Scientist: The target is a CASTOR ACT domain-containing protein from Pseudomonas.

Target sequence: MGMVNFELMFRVHASAYSIYKLKGVPEAACLSMGADFLSLSIALNETTLICTSNIQIAGCVVEQASLAWRCLEVISDHPADVVGLIAFVSNTLAGAGISMLTISSFAGDYFFVKDESLDHAITVLGAAGNIFTSITEPQGGAE

Starting minibinder: NDALEEFEEMIEEAMESIEEQLESGNDDFDINFNLFKPKAGSDPEFQEKMFEAFEKLLKLVRRFLEQ

Folding the sequences together gives this model.
């Protein structure tokens, strides 16, 4: 195994996320009401929206929905190791049999796992070396 | 505010990318952008500007897709 020494800090988003395949373009108003992460990918034949599950989609047709995702956001400020960071997280989760989706954006790096796998994902990421995590806190930072 | 400025820059970059593709005459349009919605609080002026930025982007995207 590679000996890359990452000191990653994760924020575990409290909200559940949904992944939608849309036909058309959603109304701006519904996107404005969501939580702080949103991914909108628009292609000629397909629009994909990742957003908090509380958003009511309007102005277009929801063709498919994949529900109950949770977000692990990397909040560390070491962008020079992005390739190694993604490989490290992906290998750790894959080694534990945890399916995941990754989004790397202007705003940061986000990893999505199914809600049922969240505790397992936190455990294996915490055990994999020098990882500092901001785990889902019982009361938003009781420590 | 810094969060609004970052959001507006993100929208502006996405719109510039779409406009460049439209000007090039590219018939295969494929854009991908990830929008980070700012935690703006309840300031009505901030919320209005955020909504206007989204609306501008989505109107441009809709025009492109309907061509």

All structures and effects on binding here are computed estimates, untested by experiment.

Say what the binder edits Leu35→Tyr/Lys37→Gln/Met50→Gln/Glu55→Tyr do to the interaction.

Colleague: They are predicted to loosen it, so the starting design remains the incumbent. Binder Leu35 pairs backbones with target Leu38, and binder Lys37 hydrogen-bonds to the backbone of target Ser32, Gly34 and Asp36. The variant cannot be placed reliably, leaving the cause unclear.

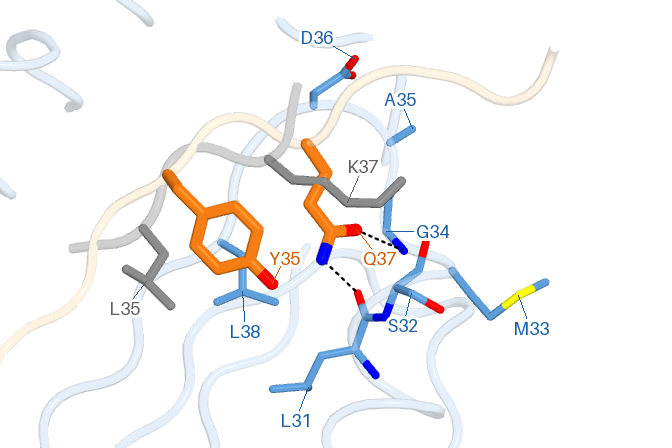
Lys37→Gln and Leu35→Tyr near target Ser32, Asp36 and Leu38, with old side chains gray, new ones orange and target residues blue. Dashes in these pictures mark polar contacts in a single prediction; some don't hold up in repeat predictions, and the text doesn't count them.

Scientist: Could Leu35→Ile/Asp43→Ser/Phe51→Thr/Phe54→Leu weaken the interaction?

Colleague: Unlikely; the prediction is stronger binding, and this becomes the incumbent. On the binder's second helix, Thr51 keeps phenylalanine's contacts with target Ala28 and Ala29 and adds a hydrogen bond to target Ser32. Leu54 still meets target Ala28 and Leu31. Smaller side chains may fit this helix better, though the edits share the credit.

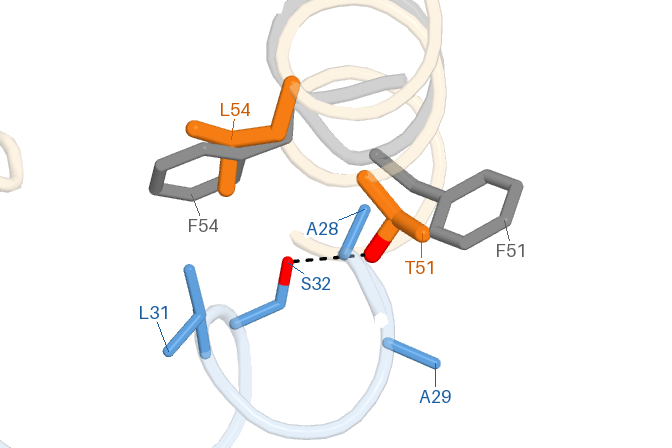
Phe54→Leu and Phe51→Thr beside target Ala28, Ala29, Leu31 and Ser32.

Scientist: After Asp27→Tyr/Leu54→His/Leu58→Phe/Arg62→His, does the binder bind more or less avidly?

Colleague: Far less avidly, the prediction suggests. In the incumbent, Leu58 rests against target Val25 and Ala28, and Arg62 hydrogen-bonds to that valine's backbone. No dependable pose emerges, but rings may fit poorly here, and histidine lacks arginine's reach.

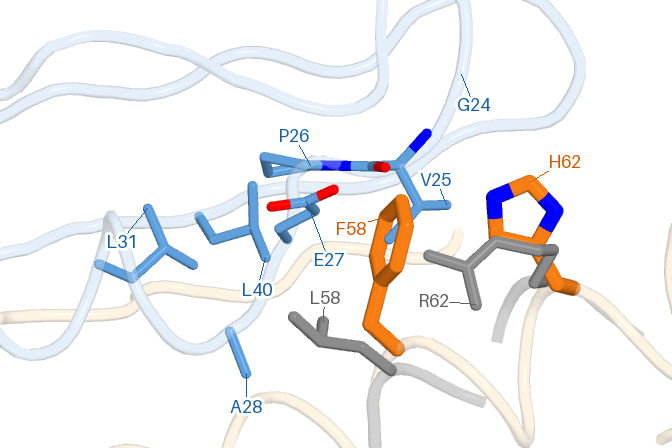
Leu58→Phe and Arg62→His, overlaid on the earlier pose, near target Val25, Pro26 and Ala28.

Scientist: Does Asn34→His/Thr51→His/Glu55→Ile/Leu58→Trp tend to improve or spoil binding?

Colleague: It is expected to spoil it badly. The incumbent's Asn34 and Thr51 hydrogen-bond to target Ser39 and Ser32, respectively. The variant's placement is uncertain, so I can only suspect that those bonds suffer and tryptophan crowds target Ala28.

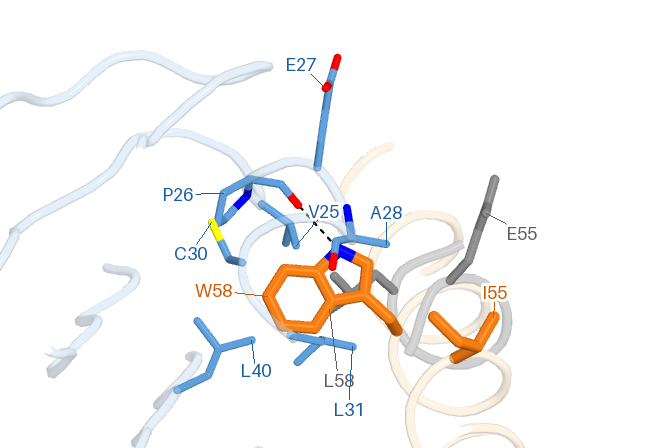
Leu58→Trp and Glu55→Ile near target Val25, Ala28 and Leu31.

Scientist: Up, down or flat: how does Asn26→Gly/Asp30→Leu/Phe33→Leu/Pro38→Gly affect binding?

Colleague: Up, as modelled, and all four edits carry forward. On the binder's strand, Phe33 only grazed target Leu40, whereas Leu33 nestles against it and pairs backbones. Gly38 gains a backbone hydrogen bond to target Asp36, plausibly because glycine supplies the amide hydrogen that proline lacks. Binder Phe29 also settles against target Ile42, Ala43 and Leu44.

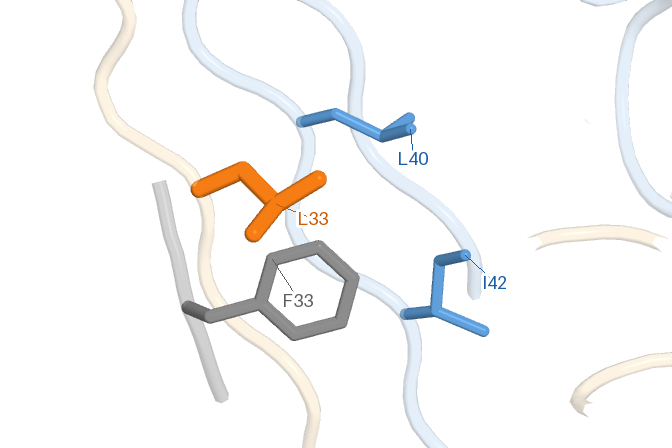
Phe33→Leu beside target Leu40 and Ile42.

Scientist: Would Phe29→Thr/Leu33→Val/Asn34→Tyr/Ile35→Val be a step backward?

Colleague: Yes, a large one in the prediction. Thr29 gives up most of phenylalanine's hydrophobic contact. Val33 keeps its backbone bond to target Leu40 but loses the side-chain contact, and Tyr34 touches target Ser39 and Ile103 without asparagine's hydrogen bond. Backbone pairing alone appears insufficient.

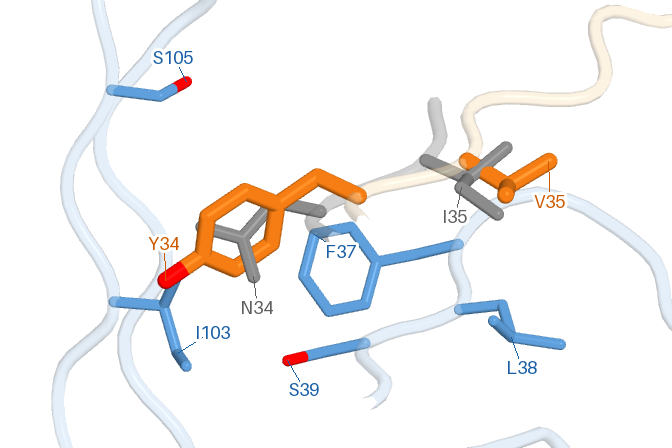
Asn34→Tyr and Ile35→Val near target Leu38, Ser39 and Ile103.

Scientist: What does Gly41→Leu/Thr51→Asn/Arg62→Leu/Leu65→Val do to the interaction?

Colleague: It loosens it sharply, by the prediction. Asn51 still hydrogen-bonds to target Ser32 but leaves the two neighboring alanines, perhaps for want of threonine's methyl group. Leu62 cannot replace arginine's bonds to the backbone of target Val25 and Pro26, and the shorter Val65 loses target Leu44.

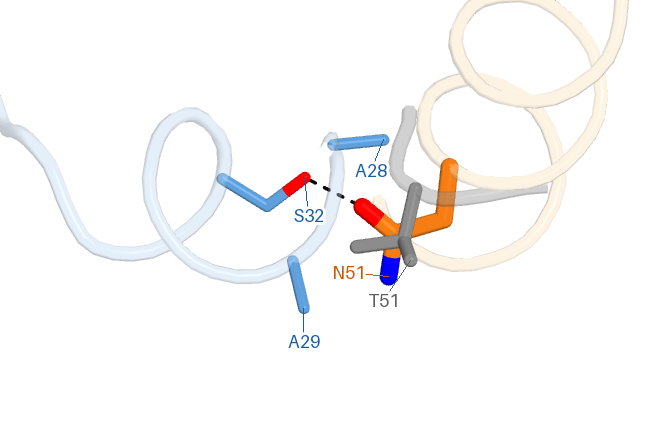
Thr51→Asn beside target Ala28, Ala29 and Ser32.

Scientist: Could Met50→Gly/Phe64→Tyr weaken the interaction?

Colleague: Yes, weakening is predicted. Gly50 drops methionine's contact with target Ser32, and glycine tends to destabilize helices. Tyr64 sits closer against target Leu44, but binder Phe29 loses target Ile42 and Ala43.

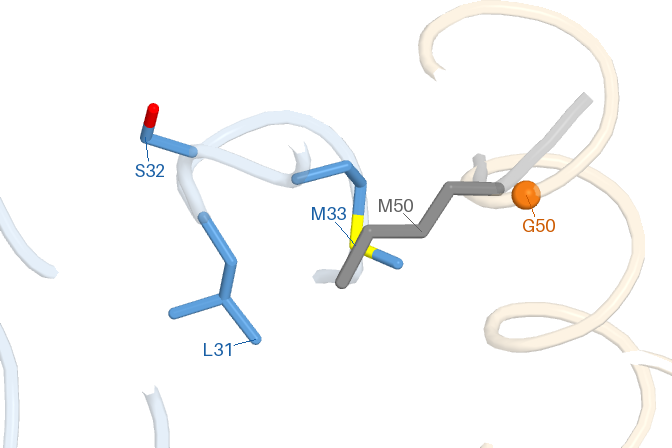
Met50→Gly near target Leu31, Ser32 and Met33.

Scientist: With Ile18→Val/Ile31→Leu, is binding more or less avid?

Colleague: More avid in the model, making this the incumbent. Binder Leu31 keeps the backbone bond to target Ile42 and adds side-chain contact, perhaps because leucine branches farther from the backbone. Binder Phe36 also gains target Phe37 and Ala107. Val18, in the first helix, stays off the interface, though it could act indirectly.

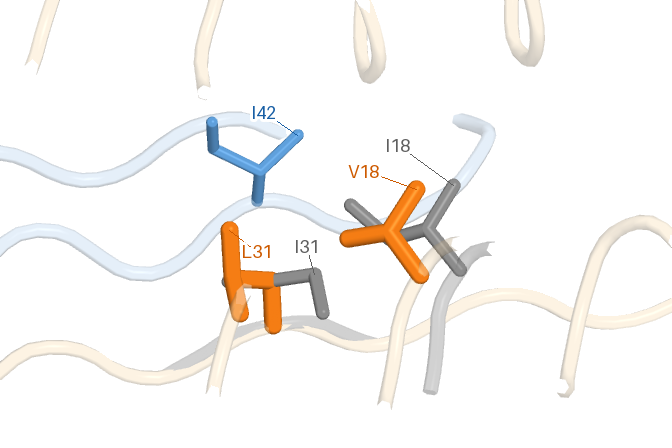
Ile31→Leu and Ile18→Val, with target Ile42.

Scientist: Is Leu33→Lys/Phe36→Tyr/Lys37→Glu/Lys39→Leu likely to improve or spoil binding?

Colleague: It should spoil it severely, and the modelled pose shifts. Lys33 loses both the backbone pairing and the hydrophobic contact with target Leu40. Tyr36 leaves target Phe37, Ala107 and Tyr110 for target Leu38. Glu37 loses lysine's hydrogen bonds, and its negative charge probably suits neither target Asp36 nor the nearby backbone carbonyls.

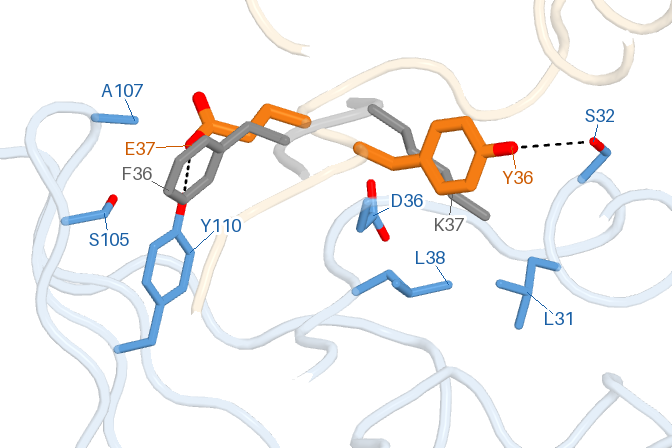
Lys37→Glu and Phe36→Tyr near target Asp36, Leu38 and Tyr110.

Scientist: Is binding up, down or flat with Lys37→Pro/Gly38→Ser/Gln47→Lys/Phe64→Arg?

Colleague: Predicted down. Lys37 hydrogen-bonds to the backbone of target Leu31, Gly34 and Asp36. Proline has no hydrogen to donate and merely touches target Gly34 and Ala35. Ser38 loses glycine's bond to target Asp36, and Lys47 retains little of glutamine's contact with target Ser32 and Met33.

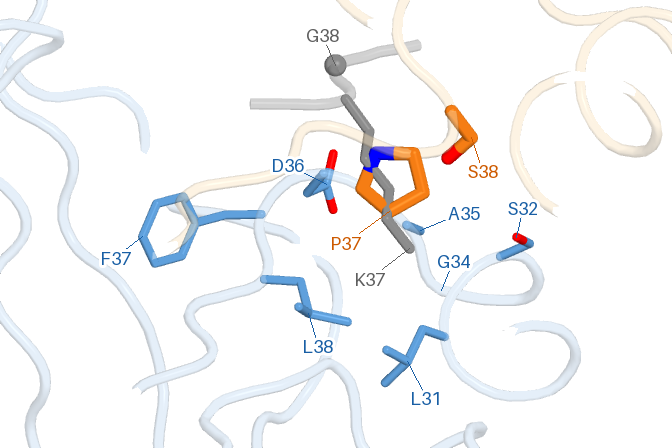
Lys37→Pro and Gly38→Ser near target Gly34, Ala35 and Asp36.

Scientist: Would Phe36→Leu/Lys37→Arg/Gly38→His/Gln47→Met set the binder back?

Colleague: Yes, computed binding worsens. Arg37 still bonds to the target backbone, so the trouble may lie elsewhere. Leu36 loses target Phe37, His38 trades the bond to target Asp36 for one to target Glu73, and binder Leu54 comes away from the target's helix.

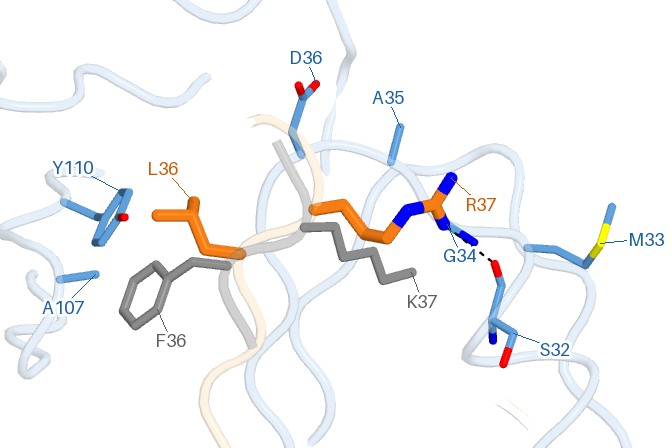
Lys37→Arg and Phe36→Leu near target Ser32, Gly34, Ala107 and Tyr110.

Scientist: Say what Asp28→Gly/Asn32→Gly/Phe36→Leu/Lys37→Asn does to the interaction.

Colleague: It is predicted to loosen it greatly. Gly32 has no side chain to bond with target Ser41, and Leu36 loses target Tyr110. Asn37 keeps the backbone pairing with target Asp36 but seems too short for lysine's bonds to target Leu31 and Gly34.

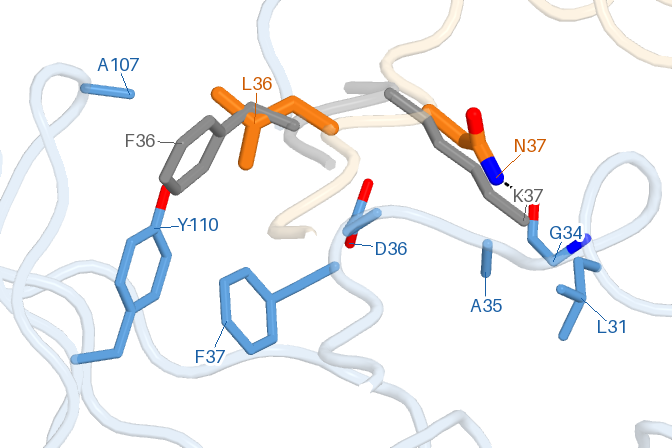
Lys37→Asn and Phe36→Leu near target Gly34, Asp36, Phe37 and Tyr110.

Scientist: Could Leu30→Glu/Leu31→Val/Ile35→Val/Leu58→Ile weaken binding?

Colleague: Yes, that is the expectation. Val35 and Ile58 keep their predecessors' partners, but Val31 loses side-chain contact with target Ile42, consistent with that position needing leucine's reach. Binder Gly38 also loses its bond to target Asp36.

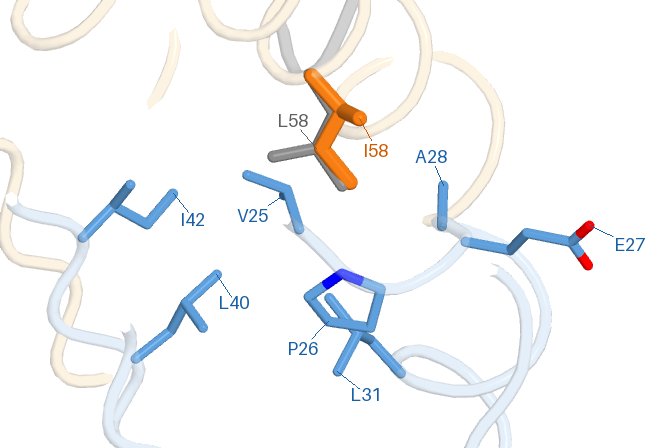
Leu58→Ile beside target Val25, Ala28 and Leu31.

Scientist: After Leu30→Met/Lys37→Ile/Leu58→Tyr/Phe64→Arg, does the binder hold on more or less avidly?

Colleague: Less avidly, as modelled. Ile37 stays against the target's loop but cannot make lysine's side-chain hydrogen bonds. Tyr58 adds a bond to the backbone of target Pro26, yet binder Arg62 loses its hold on target Val25 and Pro26. The ring may displace the arginine.

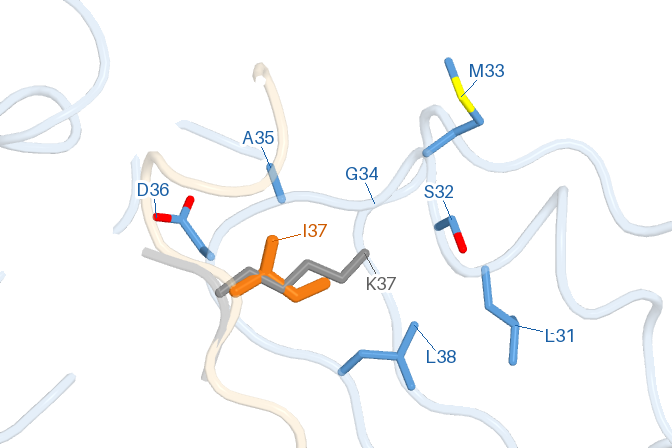
Lys37→Ile near target Gly34, Ala35 and Asp36.

Scientist: Does Ser17→Glu/Glu19→Asp/Asp28→Gly/Lys37→Pro help or harm binding?

Colleague: The prediction is that it harms it. The first three positions have little or no target contact, making Pro37 the main suspect. It touches only target Asp36, and the hydrogen bonds from both Lys37 and neighboring Gly38 disappear.

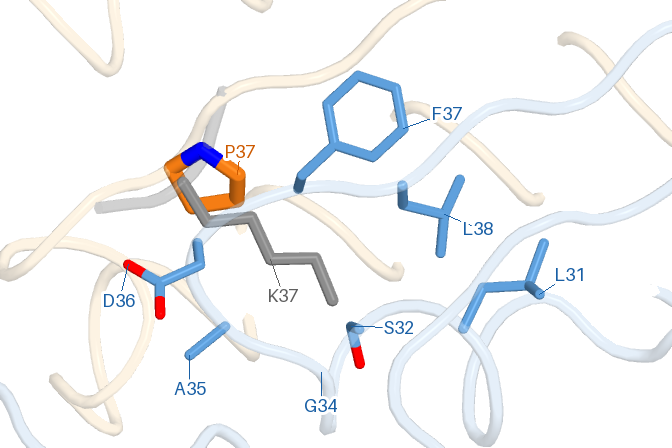
Lys37→Pro near target Leu31, Gly34 and Asp36.

Scientist: Up, down or flat for Leu30→Ala/Leu31→Thr/Leu33→Gly/Leu54→Val?

Colleague: Far down in the prediction, with no trustworthy pose. Three of those leucines supplied hydrophobic contact with target Ile42, Leu40, Ala28 and Leu31. Shrinking them together probably strips that away, and glycine may also destabilize the binder's strand.

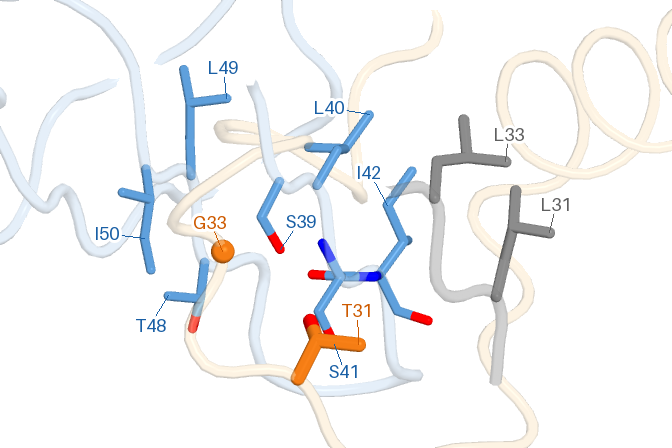
Leu33→Gly and Leu31→Thr, overlaid on the earlier pose, near target Leu40 and Ile42.

Scientist: Is Glu13→Ala/Ile35→Leu/Phe36→Val/Lys37→Pro a step backward?

Colleague: Yes, binding is expected to worsen. Leu35 preserves the contacts with target Leu38, but the small Val36 keeps only target Phe37, losing Ala107 and Tyr110. Pro37 again forfeits lysine's hydrogen bonds.

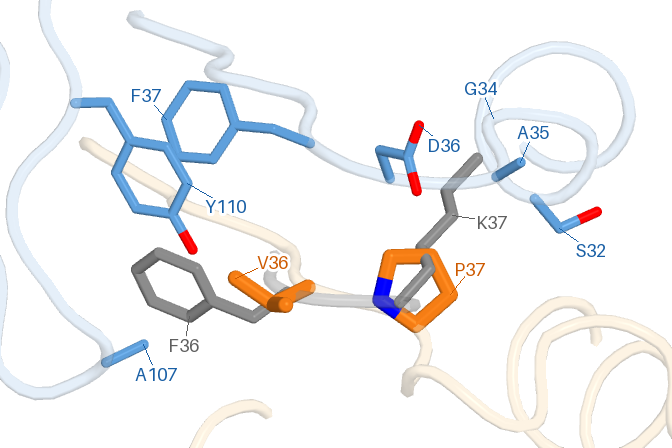
Lys37→Pro and Phe36→Val near target Asp36, Phe37, Ala107 and Tyr110.

Scientist: What does Leu33→Met/Asn34→Gln/Thr51→Val/Glu55→Leu do to the interaction?

Colleague: It loosens it considerably in the model. Met33 and Leu55 keep the existing contacts, but the longer Gln34 loses the hydrogen bond to target Ser39. Val51 has threonine's shape without its hydroxyl, so it loses the bond to target Ser32 and only brushes the helix. Both serines seem to want a well-placed polar partner.

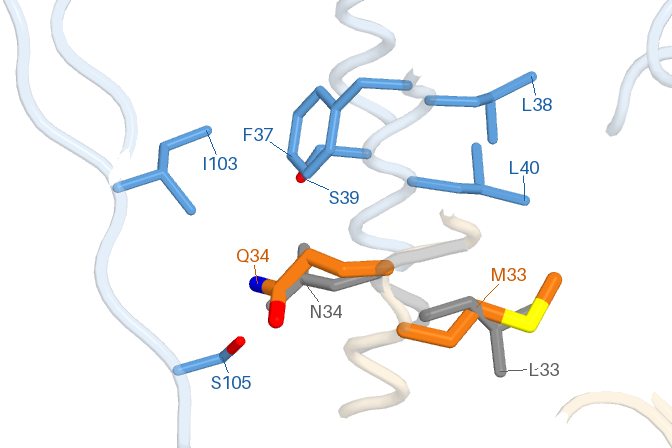
Asn34→Gln and Leu33→Met near target Phe37, Ser39 and Leu40.

Scientist: Which design is best overall?

Colleague: The one combining Leu35→Ile/Asp43→Ser/Phe51→Thr/Phe54→Leu, Asn26→Gly/Asp30→Leu/Phe33→Leu/Pro38→Gly and Ile18→Val/Ile31→Leu. It is predicted to bind far better than the start, with a confidently modelled interface.

Final sequence: NDALEEFEEMIEEAMESVEEQLESGGDDFLLNLNIFKGKAGSSPEFQEKMTEALEKLLKLVRRFLEQ

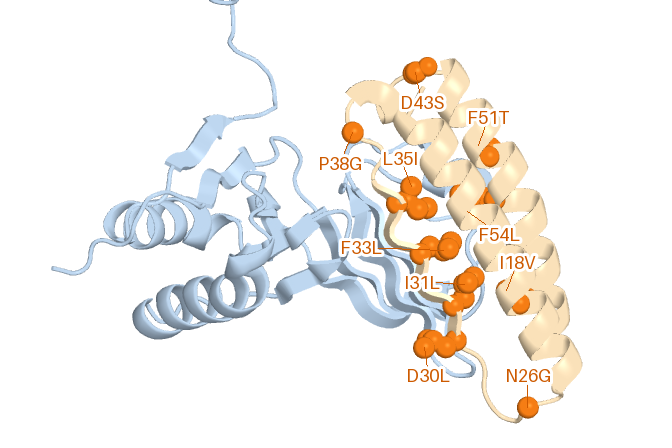
The final complex, with the target pale blue, the binder pale orange and side chains that differ from the start as orange spheres.

Scientist: What does this target want from a binder?

Colleague: The predictions favor a strand paired with the target's strand and a helix lying along its helix, though grouped edits leave individual preferences as inferences.

On the binder's strand, Leu31, Leu33 and Ile35 give backbone pairing and aliphatic contact with target Ile42, Leu40 and Leu38. Between them, the short, polar Asn32 and Asn34 bond to target Ser41 and Ser39. Phenylalanines at binder positions 29 and 36 cover hydrophobic patches at either end. In the following loop, Lys37 and Gly38 hydrogen-bond to the target backbone, and every design replacing that lysine is predicted to bind less well.

On the binder's helix, the predictions favor Thr51, offering a hydroxyl to target Ser32 and a methyl near the alanines. They also favor leucines at 54 and 58 against target Ala28, Arg62 reaching the backbone of target Val25 and Pro26, and Leu65 against target Leu44.

They argue against rings at binder positions 51, 54 and 58, shrinking the strand's hydrophobic side chains, charge at 33, proline at 37 or 38, and removing the polar partners of the target's serines.